The target was a Thermococcus protein annotated as an RNA polymerase sigma factor 70 region 4 type 2 domain-containing protein.

Target sequence: MLRLPEGMERVWLMKARGMREVEIADALGISRQAVNKALKDARVKLFEAFFGLAEVFSWEVVRVNAEKGFMVARGKCLDRNVRIYAFYFPGKGIKAFFGGEFPGYVLEHAVEMGITRKPDSDELIKALES

Starting nanobody, numbered sequentially along its chain: QVQLQESGGGLEQPGGSLRLSCATSGVIFRIYPMGWYRQAPGKQRELVATFTFGGREKYADFVEGRFTISRDNAKNTVYLQMNGLRPEDTAVYYCHAVISEGGSYDPYSYWGQGTQVTVSS

A model of the two together, with the target as the first chain:
Amino acid sequence: MLRLPEGMERVWLMKARGMREVEIADALGISRQAVNKALKDARVKLFEAFFGLAEVFSWEVVRVNAEKGFMVARGKCLDRNVRIYAFYFPGKGIKAFFGGEFPGYVLEHAVEMGITRKPDSDELIKALES
Amino acid sequence: QVQLQESGGGLEQPGGSLRLSCATSGVIFRIYPMGWYRQAPGKQRELVATFTFGGREKYADFVEGRFTISRDNAKNTVYLQMNGLRPEDTAVYYCHAVISEGGSYDPYSYWGQGTQVTVSS
């Protein structure tokens, strides 16, 4: 399971939650250059993870958002086309969900990351598909 | 504004060859995976060959070494050399790429309109 290194993940999460790079640098006591590098490296690792997952399962990528940590893809299940929604969960890695209903913890995650305003499956799908 | 345009399709005999091209246009910041899918009548769209995010070539099993993907990075163009064509290769072939536009790091999928490949029996 691909996970971001702890320090990089912390920087990534602070940025995903709306902090500016200078604010992150001040909060962590590191240079702005170090923050910028950590964010660029996190983006690459998340792209590797999401595109790699899609490659393994032969999903058609629709969208990848490395800043908020999600992918939208199209795949097959038992000869039917299905939408796939994958999210990076800090400390846990990527989890993928099929169809249009999400567990409550996914909805809460999506709100915390600013992907959607409300913990509602229809609203989350609208945001992911936008 | 980003657009993909396929060319090079046509009618061929079994065992014949075709070379498909896909040109990109528009303001492209970065191209991630880029390659080819196909859709035969009554079937779902399927991967044929792609350059992955890491730059490796990936082929569907049915290709069986008959097709070769290549690219010209200076022209943002990808090619599919199709040799040993079979009637079951008959399909519309679509160019697909995941592309970031204009300073964005949030890439989206783009699809061409497709080019018809027909292999007679």
């Amino acid at each position: 399971m691909l996970r971001l290194p702890e320090g990089m993940e912390r920087v990534w999460l602070m940025k995903a939650r709306g902090m500016r790079e200078v604010e992150i640098a001040d909060a962590l006591g590191i240079s702005r250059q170090a923050v910028n590098k950590a964010l660029k490296d996190a983006r690459v690792k998340l792209f590797e993870a999401f595109f790699g997952l899609a490659e393994v399962f032969s999903w058609e990528v629709v969208r990848v958002n490395a800043e908020k940590g999600f992918m939208v893809a199209r795949g097959k299940c038992l000869d039917r086309n299905v939408r796939i929604y994958a999210f990076y969960f800090p400390g846990k890695g990527i989890k993928a969900f099929f169809g249009g209903e999400f567990p409550g913890y996914v909805l809460e995650h999506a709100v915390e990351m600013g992907i959607t305003r409300k913990p509602d499956s229809d609203e989350l799908i609208k945001a992911l598909e936008s | 504004q980003v657009q993909l345009q396929e060319s090079g399709g046509g009618l061929e005999q079994p065992g014949g060859s075709l070379r498909l091209s896909c040109a990109t246009s528009g303001v492209i910041f970065r191209i991630y995976p880029m390659g080819w899918y196909r859709q035969a009548p009554g079937k779902q769209r399927e991967l044929v060959a792609t350059f992955t995010f890491g730059g490796r070539e990936k082929y569907a099993d049915f290709v069986e070494g008959r097709f070769t993907i290549s690219r010209d990075n200076a022209k943002n163009t990808v090619y599919l050399q199709m040799n040993g064509l079979r009637p079951e290769d008959t399909a519309v072939y679509y160019c697909h790429a995941v592309i970031s536009e204009g300073g964005s790091y949030d890439p989206y999928s783009y699809w061409g309109q497709g080019t018809q490949v027909t292999v007679s029996s």

Nothing was measured in a laboratory: every structure and outcome here was a computed prediction.

## Design 1

Y105D/P107N/Y108E changed the binder's CDR3. Y105 had rested on target R43, P107 on target F47 and V64, and Y108 had hydrogen-bonded to target R63 and S130. The mutant was predicted to bind far less tightly. It could not be placed reliably, so lost ring packing was only a possible cause.

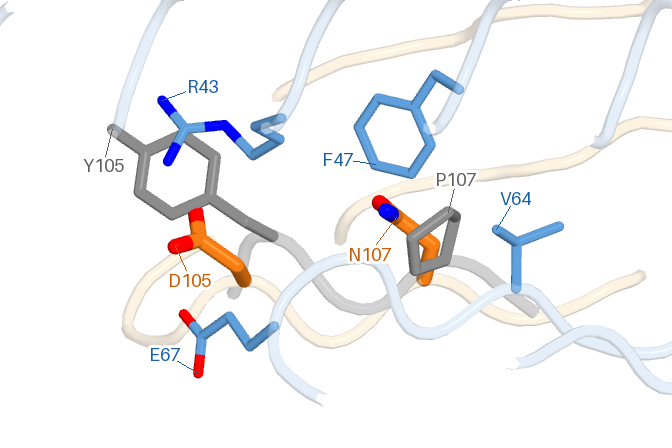
Y105D/P107N overlaid on the earlier pose near target R43, F47 and V64, with old side chains gray, new ones orange and target residues blue. Here and below, any dashes link polar atoms that lie close in one sampled model; some don't hold up in repeat predictions, and the text doesn't count them.

## Design 2

F53V/Y105S removed two binder rings, one lying against target F47, E48 and F51, the other against target R43. Predicted binding weakened greatly relative to the baseline, still the starting nanobody. No dependable pose emerged; valine may have been too small to cover the target helix.

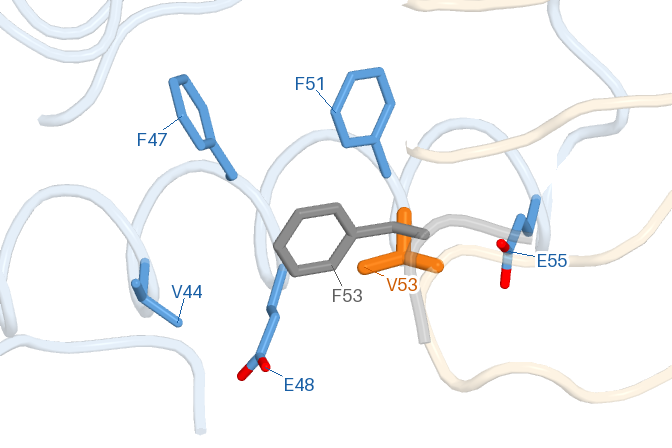
F53V beside target F47, E48 and F51.

## Design 3

V98T/Y108R altered V98, which touched target F51 and V61, and Y108, the partner of target R63 and S130. The modelled association seemed to hold, and the baseline stayed. T98 retained only F51. R108 kept both partners, which perhaps offset placing its positive charge beside R63.

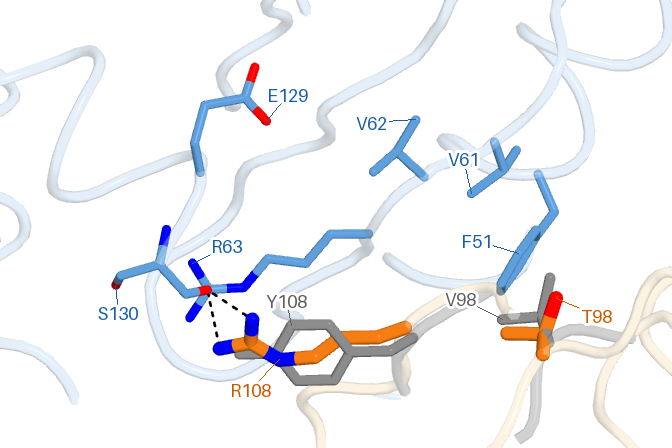
V98T/Y108R with target F51, V61, R63 and S130.

## Design 4

F53Y/Y108R added a hydroxyl to the CDR2 ring on the target helix and again replaced the tyrosine on target R63. This binder showed a predicted gain in affinity and became the baseline. Y53 still covered target F47, E48 and F51, while R108 behaved as before. The contacts did not explain the gain, and neither mutation was tested alone.

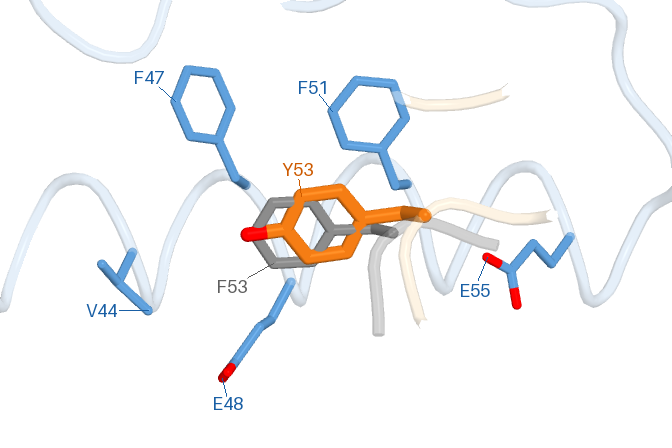
F53Y against target F47, E48 and F51.

## Design 5

Y53H/R56L changed that same ring and the binder arginine salt-bridged to target E55. The complex was predicted to form about as readily, and neither mutation was kept. H53 lost target F47 and L56 made no lasting contact, suggesting that the salt bridge was dispensable and a smaller ring tolerable.

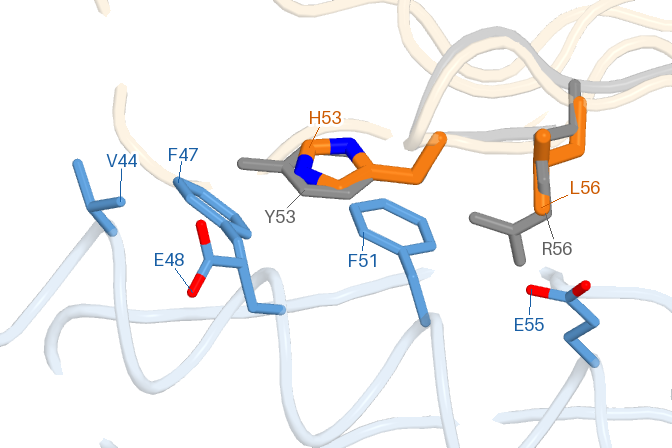
Y53H/R56L near target F47, E48, F51 and E55.

## Design 6

Y105E/D106Y/R108W replaced Y105 on target R43, D106 on target R63 and N65, and R108 on target R63 and S130. The prediction was a large regression from the baseline. Y106 gained a hydrogen bond to target E67 but lost the R63 salt bridge, and W108 lost the hydrogen bond to S130. E105 also brought negative charge near E67, so poorer charge matching probably contributed.

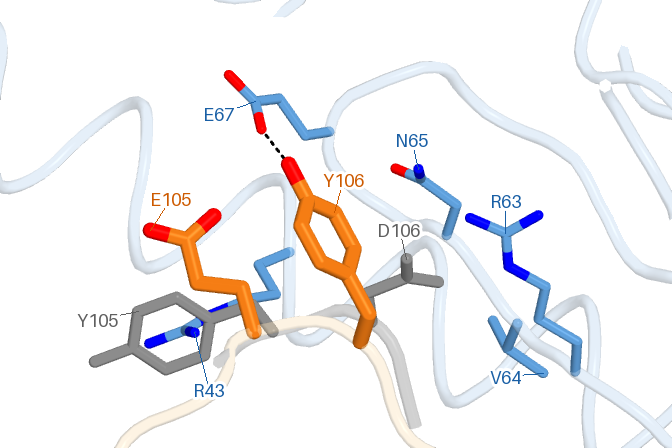
Y105E/D106Y among target R43, R63, N65 and E67.

## Design 7

V98P/R108G exchanged the valine on target F51 and the arginine on target R63 and S130. The binder was expected to bind much less tightly and had no reliable pose. Proline removes a backbone hydrogen-bond donor and glycine adds flexibility, so either might have disturbed CDR3.

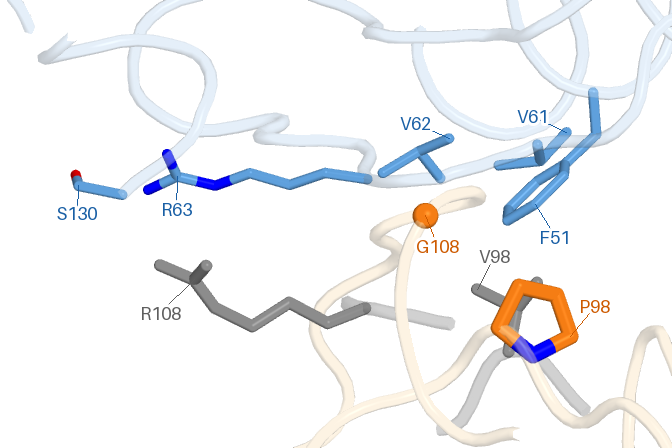
V98P/R108G overlaid on the earlier pose near target F51, R63 and S130.

## Design 8

T52L/R108Y changed the threonine touching target E55 and restored tyrosine where arginine had met target R63 and S130. Computed binding weakened sharply against the baseline. L52 still touched E55, while Y108 hydrogen-bonded to R63 but not S130. That lost bond may have mattered, though it hardly explained so large a drop.

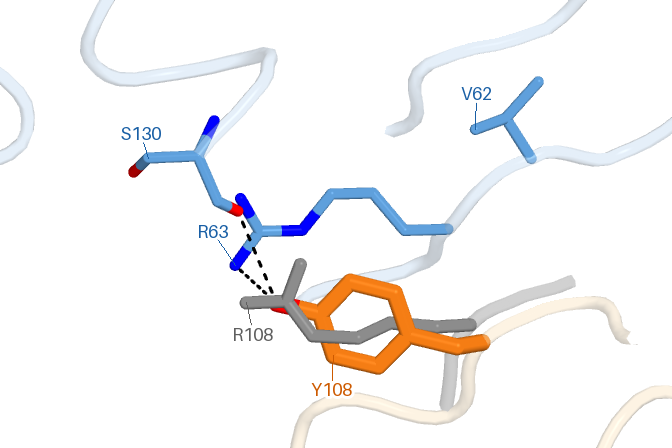
R108Y beside target V62, R63 and S130.

## Design 9

Y53W/Y105F/S109G altered the binder's contacts with target F47, E48 and F51 (Y53), R43 (Y105) and V62 (S109). The modelled association deteriorated greatly, leaving no trustworthy pose. A bulkier ring, a missing hydroxyl or a looser backbone could each have been responsible.

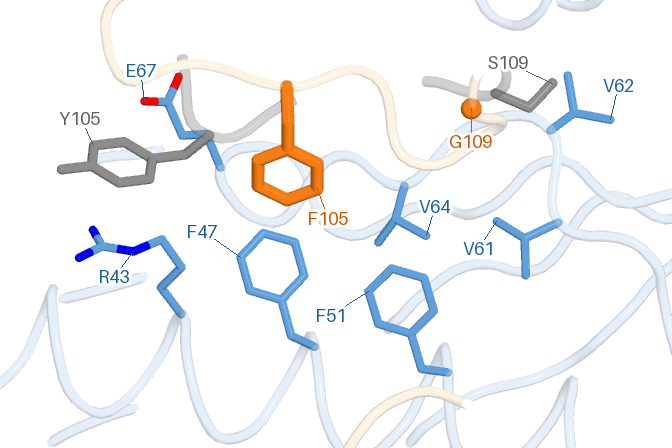
Y105F/S109G overlaid on the earlier pose near target R43, F47 and V62.

## Design 10

T52L/G54R changed T52, on target E55, and G54, which had no steady partner. The binder showed higher predicted affinity and became the baseline. L52 stayed on E55, and R54 formed a salt bridge with target E48. This charge pair plausibly drove the gain, since T52L had also appeared in the much weaker design 8, but G54R was never isolated.

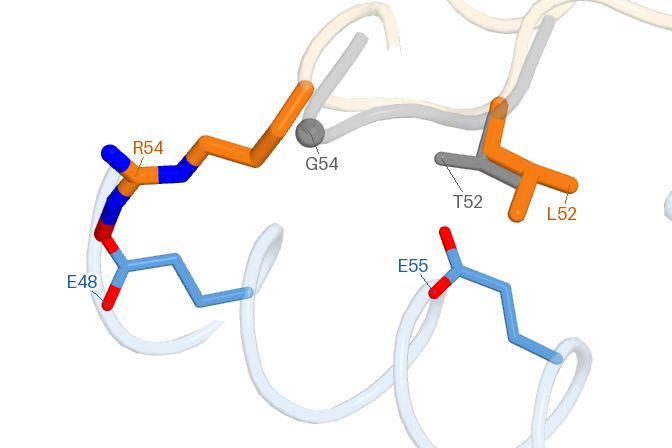
T52L/G54R with target E48 and E55.

## Design 11

Y32I/Y53S replaced two binder tyrosines that both lay against target F47 and F51. The complex was predicted to form far less readily. Its geometry was uncertain, but removing both rings probably left those hydrophobic target side chains poorly covered.

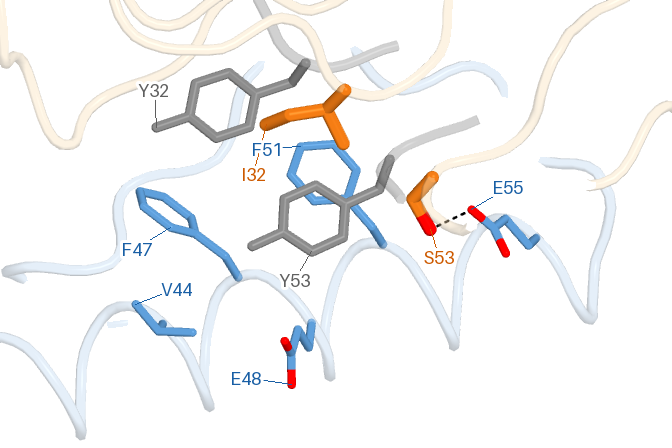
Y32I/Y53S near target F47, E48 and F51.

## Design 12

P107Y/R108G changed the proline on target F47 and V64 and the arginine on target R63 and S130. Predicted binding fell far below the baseline. Y107 preserved proline's contacts, but G108 only grazed target V62, and binder R54 lost its bridge to target E48. Losing both arginines' contacts was a likely cause, although the bulk of Y107 may have contributed.

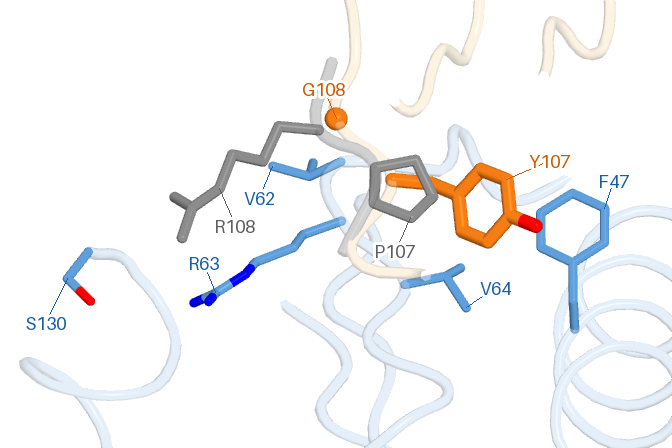
P107Y/R108G among target F47, R63, V64 and S130.

## Design 13

P33I/P107A/S109A replaced P33 on target F51, P107 on target F47 and V64, and S109 on target V62. The binder was predicted to bind more tightly and became the baseline. I33 reached target V61 as well as F51, and the alanines kept the backbone hydrogen bonds to V64 and V62. Wider hydrophobic contact with intact backbone pairing may have explained the joint gain.

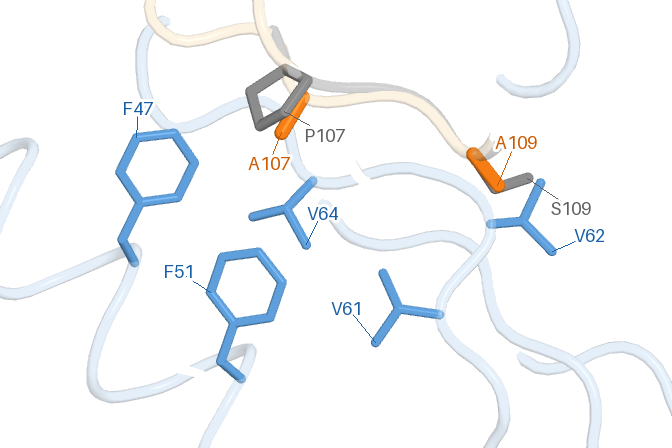
P107A/S109A alongside target F47, V62 and V64.

## Design 14

R56Y/S104A changed the arginine paired with target E55 and a serine that only brushed target E67. Computed binding was essentially unchanged, so the baseline stayed. Neither new residue made steady contact with the target. As in design 5, the E55 salt bridge seemed to contribute little.

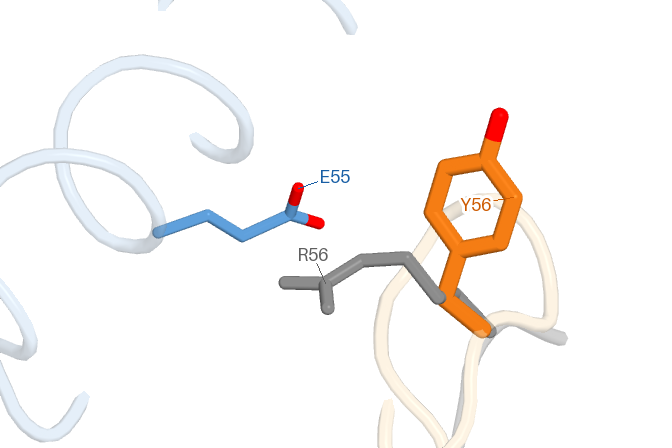
R56Y near target E55.

## Design 15

I33F/D106N altered I33, on target F51 and V61, and D106, which salt-bridged target R63 and touched target N65. The modelled association deteriorated. F33 added contact with target E55 and N106 hydrogen-bonded to N65, but the salt bridge disappeared and binder Y53 lost target F47. Either the missing charge or crowding by F33 could have been the cause.

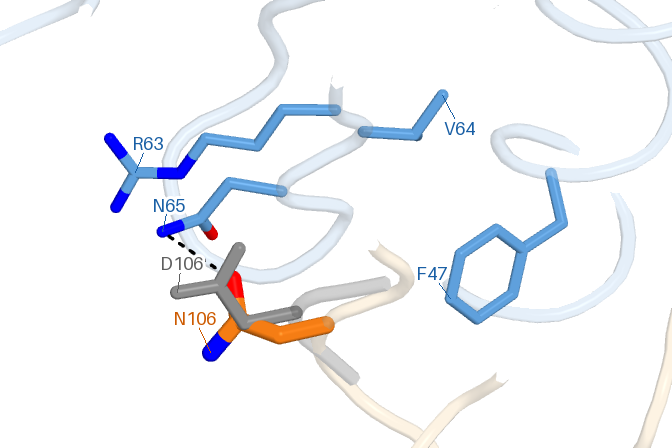
D106N beside target R63, V64 and N65.

## What the predictions favored

Design 13 was the best overall, with predicted binding far better than at the start. It carried P33I/T52L/F53Y/G54R/P107A/Y108R/S109A.

Final sequence: QVQLQESGGGLEQPGGSLRLSCATSGVIFRIYIMGWYRQAPGKQRELVATFLYRGREKYADFVEGRFTISRDNAKNTVYLQMNGLRPEDTAVYYCHAVISEGGSYDARAYWGQGTQVTVSS

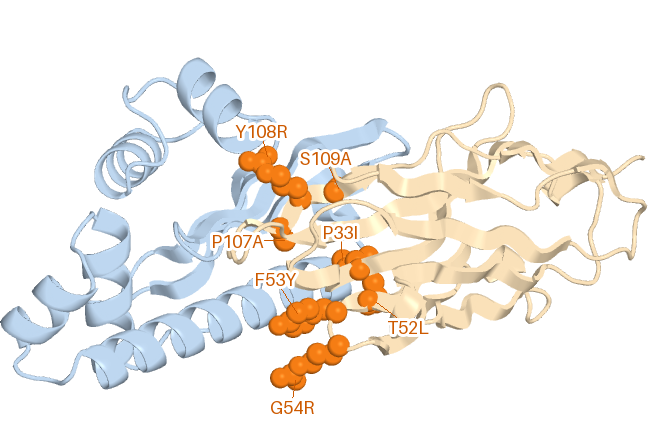
The whole final complex, with the target pale blue, the binder pale orange and side chains that differ from the start as orange spheres.

The predictions favored hydrophobic cover over target F47, F51 and V61, supplied by aromatic binder residues at 32 and 53 and aliphatic ones at 33 and 98. Beside this patch, they favored binder R54 opposite target E48, with L52 against target E55. Binder position 56 tolerated losing its charge.

Along the target strand, binder positions 107 and 109 paired through their backbones with V64 and V62, and alanine sufficed at both. The favored CDR3 also had tyrosine at 105, aspartate at 106 for target R63, and arginine at 108, which lay against R63 despite the like charge and reached target S130.

The predictions argued against stripping the rings from 32, 53 or 105, making 105 acidic, neutralizing 106, and placing proline at 98 or glycine at 108 or 109. Each warning came from combined mutations, so individual blame remained an inference.